A helical minibinder for a PIN family protein

How does a small helical protein grip a surface that mixes greasy side chains, exposed backbone and scattered acidic groups? Nonpolar patches reward a close fit, while polar groups that lose their water need new partners. The surface here belongs to a putative toxin-antitoxin system toxin component, PIN family, from unclassified Candidatus Altiarchaeales, and the sequence may be a single domain of it. All structures and binding effects below are computed, not measured.

Target: MKIVVLDTNILISATFWDGNESKLIEKVEEENVVMVTSPEILDEFRRTLAKDRFPLTSEEIDDTVSRMSLLAMIIHPQTKVNVVKDDLEDNKFLECALDAGADFIVSGDRHLLDLKIFKGIKIVKCKKFLEIFGN

Starting binder, 71 residues: MSEELYKLLGKKGVEAQIKRLERFSKMLFELVEKAKKEGVTEEDADEIRKHFRLIGLPEAGYEELIKELRK

A model of the two together, with the target as the first chain:
Amino acid sequence: MKIVVLDTNILISATFWDGNESKLIEKVEEENVVMVTSPEILDEFRRTLAKDRFPLTSEEIDDTVSRMSLLAMIIHPQTKVNVVKDDLEDNKFLECALDAGADFIVSGDRHLLDLKIFKGIKIVKCKKFLEIFGN
Amino acid sequence: MSEELYKLLGKKGVEAQIKRLERFSKMLFELVEKAKKEGVTEEDADEIRKHFRLIGLPEAGYEELIKELRK
Repeated sequence: MKIVVLDTNILISATFWDGNESKLIEKVEEENVVMVTSPEILDEFRRTLAKDRFPLTSEEIDDTVSRMSLLAMIIHPQTKVNVVKDDLEDNKFLECALDAGADFIVSGDRHLLDLKIFKGIKIVKCKKFLEIFGN
Repeated sequence: MSEELYKLLGKKGVEAQIKRLERFSKMLFELVEKAKKEGVTEEDADEIRKHFRLIGLPEAGYEELIKELRK
């Protein structure tokens, strides 16, 4: 069983565009990989969807967050992590992944990607994840 | 499941989480039964630990279970 945590931009990309991110979500829908998330990650996803560059109504935002949350196992991280100093908001992905025992964090964020591996958790771009998992 | 999770997920989201918890609990039971019959490998121990973490069981429970399986 492979467990993955997705950063907010991966969730956004999977929502709006056909590409590697939506292909990853298809694997989650097929139950081929387990996506784990947290209330803190879902809250950032909601706030990002509310930005003016996404012309969504409040109802459309709620439906989008609900649909994505239905695909994930929701946990409440108990461990606090202060590893990413340059962007403290990024530590929530590490906290979620650590407490879930995740195999991967999928991210396009340089601060997360520069860690490469965190406590046995591999931090990779979406294309790399699909190459590892799909083959 | 906390009131905060219900507020975030709604009824459908809570039902989906319960269904996943049921599925993962069944998989954990099957992993433990296999380990009782055949012995626990490192791969089996890792999979058992993943299921403990996903369904929210404490780490101390995992450690005690693995200790018993290795006897």

The binder's first helix lies against target Pro39, Leu42 and Ile74. Its second follows the target's Leu70 to Ile74 stretch, and its third covers the target's N-terminus. Substitutions are always in the binder. Each variant is built from and compared with the current lead, the best design so far, initially the starting binder.

Suppose we introduce Leu9→Pro + Ala16→Leu. What happens to binding?

Prediction: It decreases. In the lead, Leu9 rests against target Ile74 and Ala16 grazes target Leu70. The variant has no reliable modelled placement, so its new contacts are unknown. Proline lacks a backbone NH and may distort the end of the first helix, while leucine may crowd position 16.

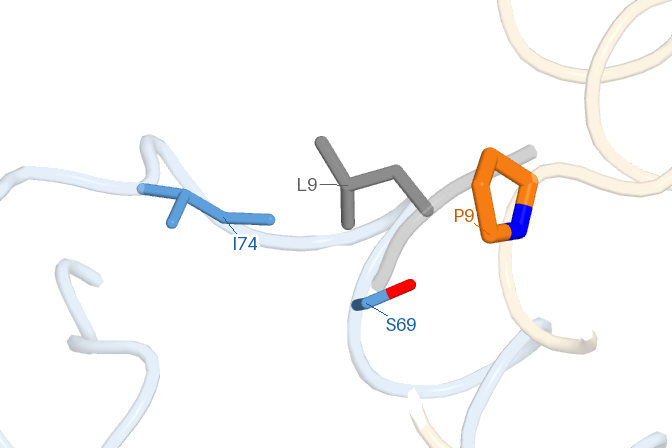
Leu9→Pro near target Ser69 and Ile74, with the old side chain gray, the new one orange and target residues blue. Only one of the repeated predictions is pictured each time, with dashes for its possible hydrogen bonds; a bond that most other predictions lack is treated as absent in the text.

True or false: Phe24→Met + Arg53→Tyr would favor binding.

Prediction: False; it would disfavor binding. Phe24 covers target Met1 and Val34, and Arg53 lies along target Ala100 and Gly101. No dependable complex emerges. A flexible methionine may fill the ring's space poorly, or a rigid tyrosine may fit less easily than arginine.

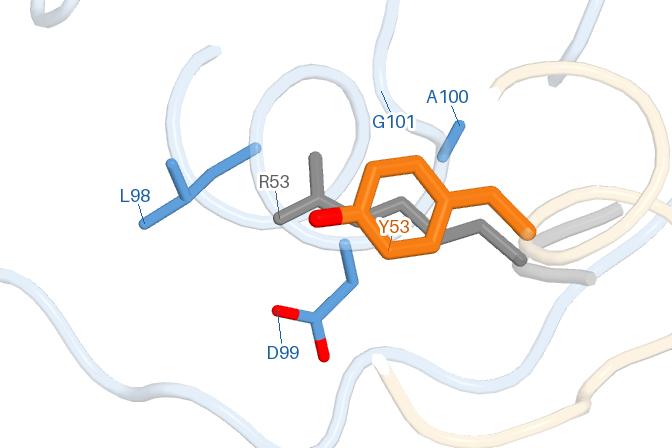
Arg53→Tyr beside target Leu98, Asp99, Ala100 and Gly101.

If Leu5→Arg + Arg20→Lys were built, would it beat the current lead?

Prediction: Probably not; it would fall short. Leu5 touches target Ile74, while Arg20 hydrogen-bonds to the backbone of target Leu70, Leu71 and Ala72. The variant's position is uncertain. Lysine can still donate hydrogen bonds, so a charge placed against isoleucine seems the likelier problem.

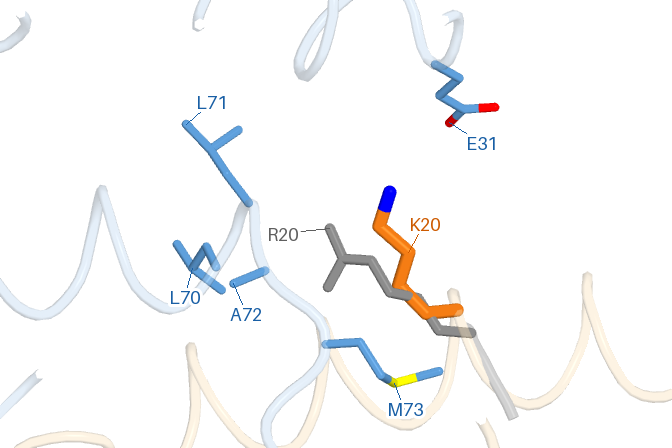
Arg20→Lys with target Glu31 and Leu70 to Met73.

Is binding gained or reduced with Leu9→Tyr + Leu54→Val?

Prediction: Reduced. The original leucines meet nonpolar target side chains, Ile74 for Leu9 and Met1 and Ile3 for Leu54. With no trustworthy structure, we can only infer that tyrosine is too bulky or that valine, shorter and less suited to a helix, leaves a gap.

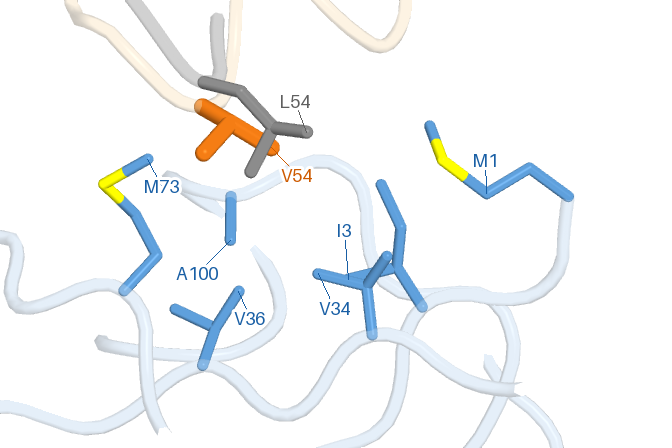
Leu54→Val among target Met1, Ile3, Val34, Val36, Met73 and Ala100.

What happens to binding with Phe24→Arg + His51→Phe?

Prediction: It decreases. Both original rings touch target Met1, and Phe24 also reaches target Val34. The variant finds no convincing orientation. Phenylalanine keeps a ring at 51, but arginine brings a charge to a greasy patch, plausibly the costlier change.

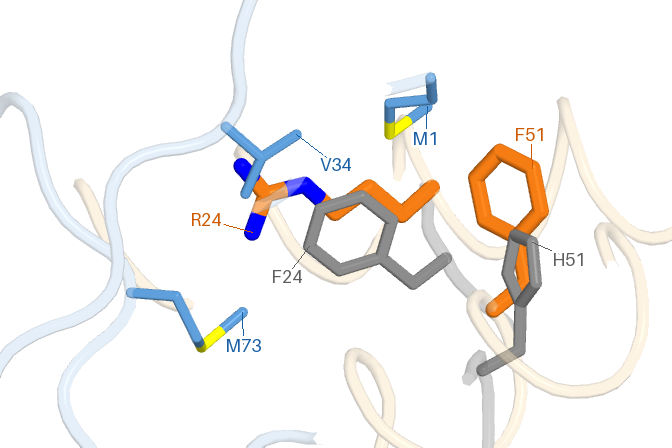
Phe24→Arg + His51→Phe near target Met1, Val34 and Met73.

True or false: Ser2→Gly + Gln17→Asn would favor binding.

Prediction: False; binding would weaken. Ser2 sits in a loop with no lasting target contact, whereas Gln17 hydrogen-bonds to the backbone of target Ala72 and Ile74. The new arrangement is unresolved. Asparagine offers the same amide on a shorter stalk and may fail to reach.

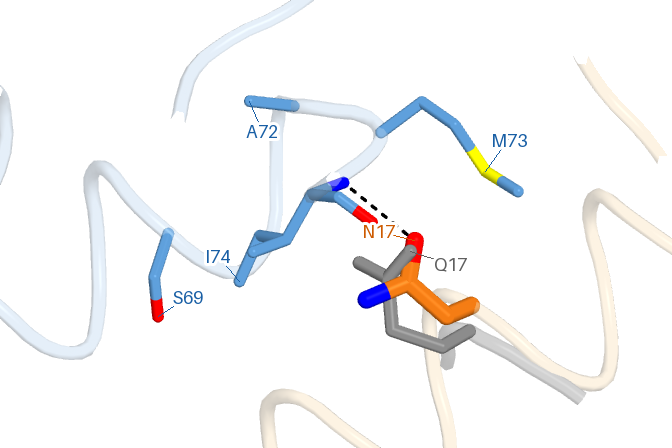
Gln17→Asn beside target Ser69, Ala72, Met73 and Ile74.

Would a variant carrying Arg20→Leu + Arg53→Lys outdo the current lead?

Prediction: Probably not; they would be about even. Leu20 gives up arginine's backbone hydrogen bonds but still touches target Met73. Lys53 only skims target Leu98 to Gly101, and binder Leu8 loses target Pro39. These losses do not explain the tie, which suggests that the hydrogen bonds from position 20 are dispensable. The lead stands.

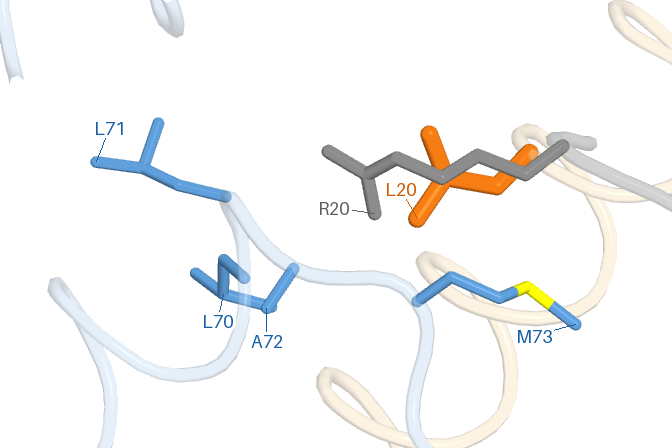
Arg20→Leu beside target Leu70 to Met73.

Does Arg20→Tyr + Leu21→Asn raise or lower binding?

Prediction: It lowers it. Both original residues lie against target Met73, and the variant cannot be placed with confidence. A stiff ring may not follow the target backbone as a flexible chain does, and asparagine removes nonpolar surface while favoring a helix less than leucine.

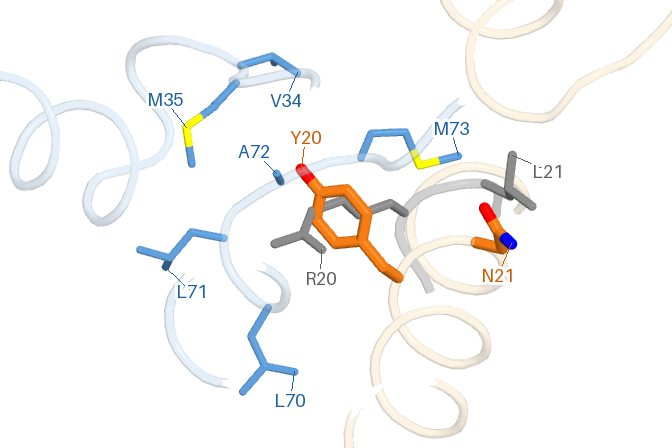
Arg20→Tyr + Leu21→Asn with target Val34, Met35 and Leu70 to Met73.

Suppose we introduce Arg23→Lys + His51→Tyr. How does binding respond?

Prediction: It increases. Lys23 preserves the salt bridge to target Glu31, and Tyr51 keeps the contact with target Met1, perhaps covering it better with a larger ring. Yet binder Arg20 loses target Leu71 and binder Phe24 loses target Met1, so the contacts do not readily explain the gain. Both substitutions enter the current lead.

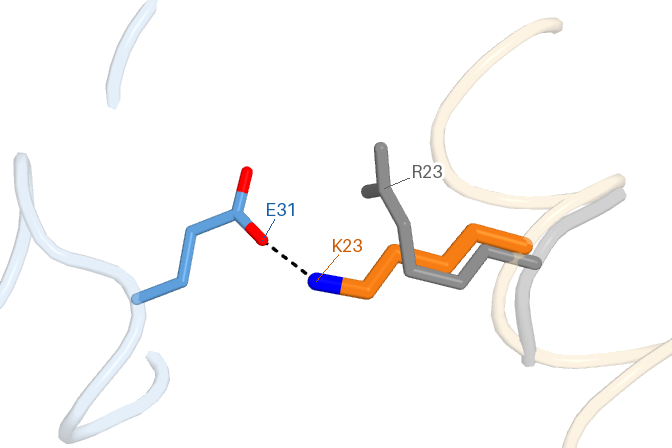
Arg23→Lys beside target Glu31.

True or false: Lys50→Ala + Tyr51→Gly would favor binding.

Prediction: False; it would strongly disfavor binding. Lys50, although near the like charge of target Lys2, forms a salt bridge with target Asp103, hydrogen-bonds to the target's Met1 backbone and touches its Met1 and Ile3. No credible complex remains. Alanine cannot supply those polar bonds, and glycine removes the ring over target Met1 and probably loosens the helix.

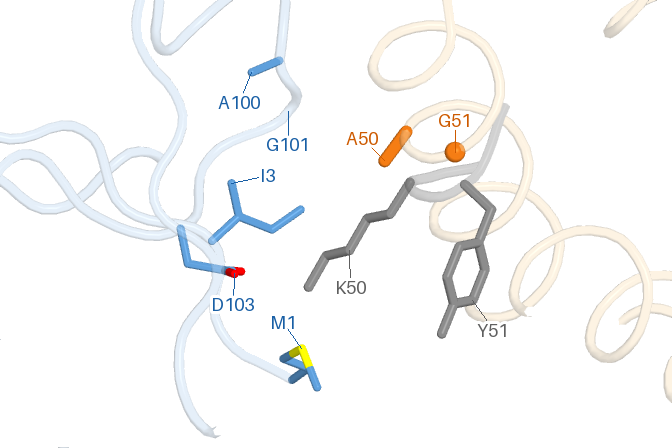
Lys50→Ala + Tyr51→Gly with target Met1, Ile3, Ala100, Gly101 and Asp103.

If Lys23→Thr + Arg53→Gln were built, would it beat the current lead?

Prediction: Probably not; it would bind less well. Gln53 still meets target Ala100, as arginine does, but Thr23 makes no stable target contact. Losing the salt bridge to target Glu31 is the likelier cause, since threonine is short and uncharged.

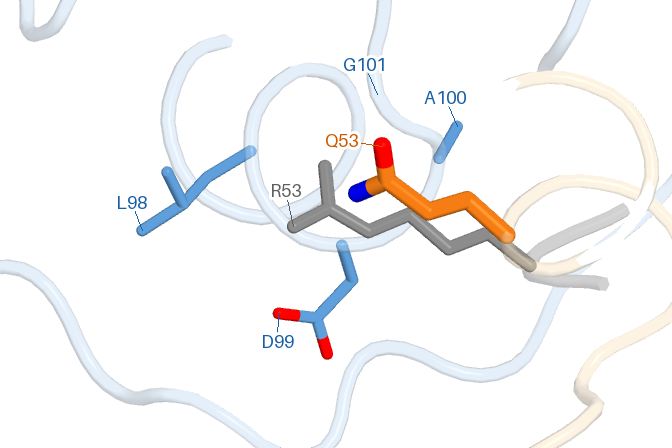
Arg53→Gln beside target Leu98 to Gly101.

Is binding gained or reduced with Arg20→Lys + Gly61→Asp?

Prediction: Gained. Lys20 keeps the hydrogen bond to the target's Leu70 backbone and lies along its Ala72 and Met73, though the bond to Ala72 goes. Position 61 has no persistent target contact before or after. Replacing glycine there might steady the fourth helix, but neither change is isolated. Both are carried forward, and lysine's acceptability here casts further suspicion on the earlier Leu5→Arg.

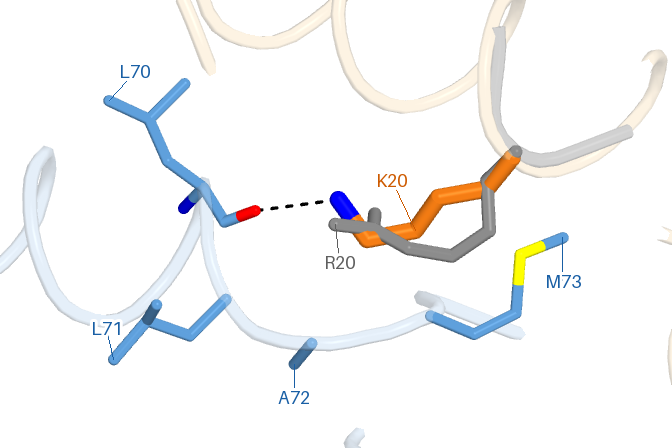
Arg20→Lys beside target Leu70 to Met73.

What happens to binding with Leu9→Phe + Leu21→Ser?

Prediction: It decreases. Phe9 keeps target Ile74 and adds target Leu42 and Ser69, and binder Arg53 regains target Gly101. Ser21, however, loses hold of target Met73. The extra contacts may not repay the loss of a hydrophobic residue at 21, or the ring at 9 may itself fit awkwardly.

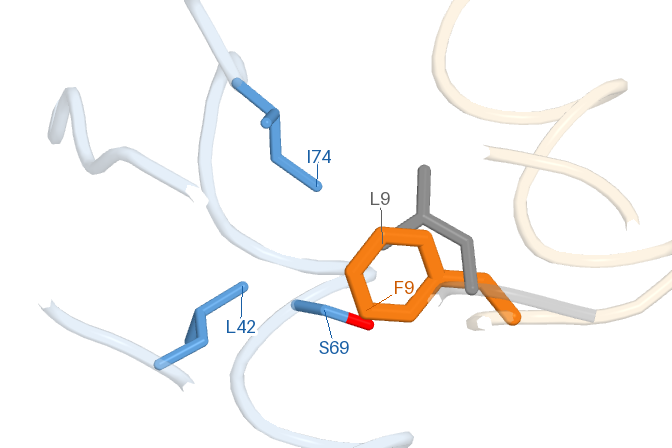
Leu9→Phe with target Leu42, Ser69 and Ile74.

True or false: Lys20→Tyr + Leu54→Phe would favor binding.

Prediction: False; binding would fall sharply. Lys20 follows target Leu70, Ala72 and Met73, and Leu54 nestles against target Met1 and Ile3. The variant has no reliable docking, and either ring could be too bulky. Tyrosine at 20 has now accompanied a decline with different partner substitutions.

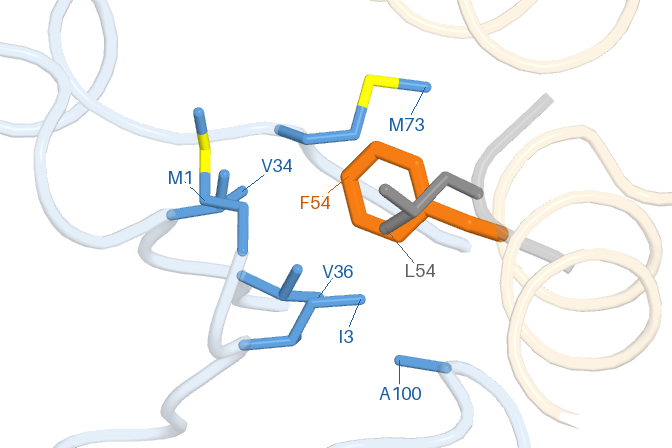
Leu54→Phe among target Met1, Ile3, Val34, Val36, Met73 and Ala100.

Would Gln17→Thr + Arg53→Lys bind better than the current lead?

Prediction: Probably not; it would fall far short. Gln17 bonds to the backbone of target Ala72 and Ile74, and Arg53 touches target Ala100. The new contacts cannot be established. Because Lys53 appeared earlier in a tie, suspicion falls on threonine, which, like asparagine, lacks glutamine's reach.

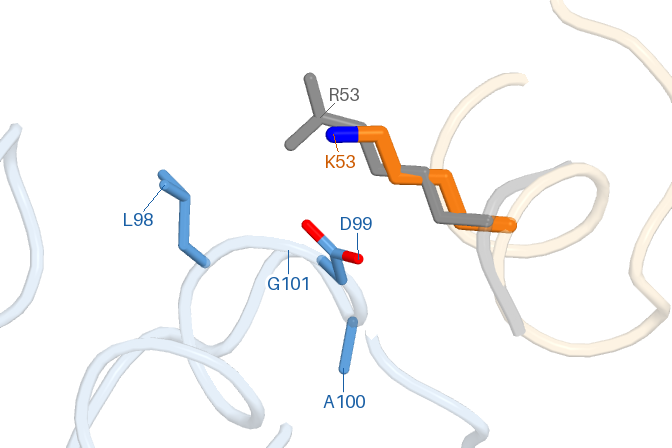
Arg53→Lys beside target Leu98 to Gly101.

Does Phe24→Val + Glu47→Gln strengthen or weaken binding?

Prediction: It weakens it greatly. In this lead Phe24 spans target Val34 and Met73, and Glu47 hydrogen-bonds to the target's Met1 backbone. The modelled complex is too uncertain to read. Valine probably underfills the ring's space, and glutamine removes a charge that could attract the target's free amino terminus.

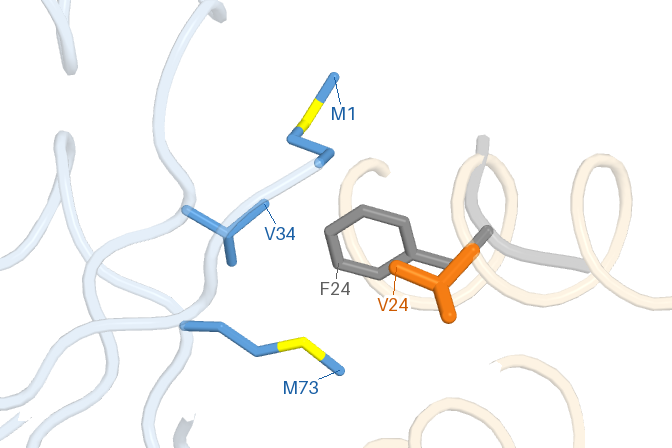
Phe24→Val near target Met1, Val34 and Met73.

Suppose we introduce Leu9→Val + Leu21→Phe. What happens to binding?

Prediction: It increases greatly. Val9 trades target Ile74 for target Ser69, and its backbone hydrogen-bonds to target Ser66. Phe21 only brushes target Met73. Elsewhere, binder Gln17 and Lys20 gain hydrogen bonds to the backbone of target Ser69 and Leu71, respectively, and binder Arg53 reaches target Gly101. Smaller valine may let the binder settle closer while phenylalanine supports its core, but their contributions cannot be separated. Both are kept.

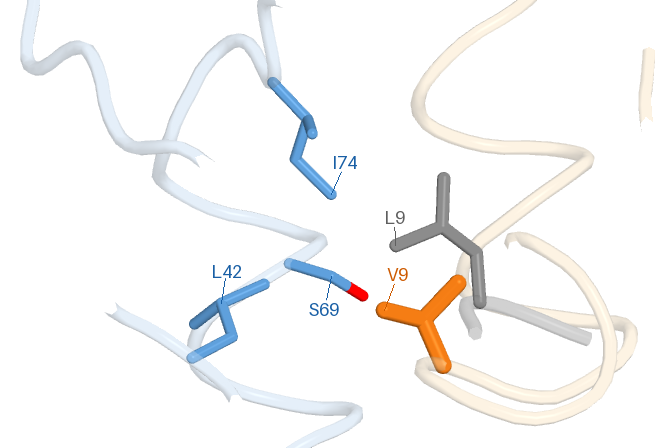
Leu9→Val with target Leu42, Ser69 and Ile74.

This variant is the best overall, with a confidently modelled interface and predicted binding far above the start. It carries Leu9→Val + Arg20→Lys + Leu21→Phe + Arg23→Lys + His51→Tyr + Gly61→Asp.

Final binder: MSEELYKLVGKKGVEAQIKKFEKFSKMLFELVEKAKKEGVTEEDADEIRKYFRLIGLPEADYEELIKELRK

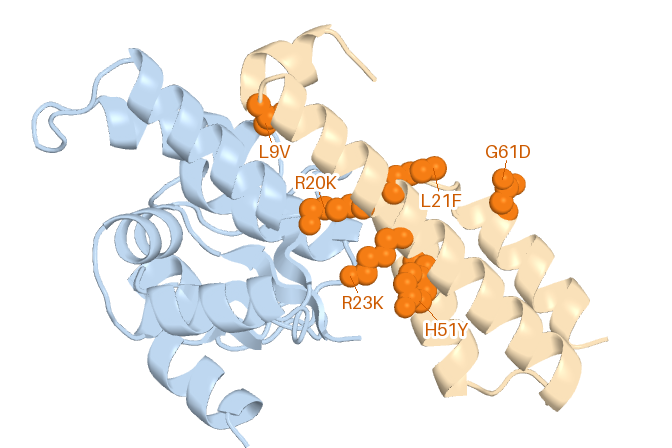
The whole final complex, with the target pale blue, the binder pale orange and side chains that differ from the start as orange spheres.

What does this target want? Because substitutions came in pairs, each preference is an inference. On the binder's first helix, the predictions favor nonpolar Leu5 against target Ile74, Leu8 against target Pro39 and Leu42, and compact Val9 beside target Ser69. On the second, they favor Gln17 reaching the target backbone, flexible Lys20 along target Leu70 to Met73, a hydrophobic residue at 21, a positive charge at 23 for target Glu31, and Phe24 over target Val34 and Met73. On the third, they favor Glu47, Lys50, Tyr51 and Leu54 around target Met1, with Lys50 also pairing with target Asp103 and Arg53 lying along target Ala100 and Gly101.

The predictions argue against charge at binder positions 5 and 24, proline or rings at 9, shorter side chains at 17, tyrosine at 20, small polar residues at 21 and 23, stripping the side chains from 50 and 51, and resizing Phe24 or Leu54.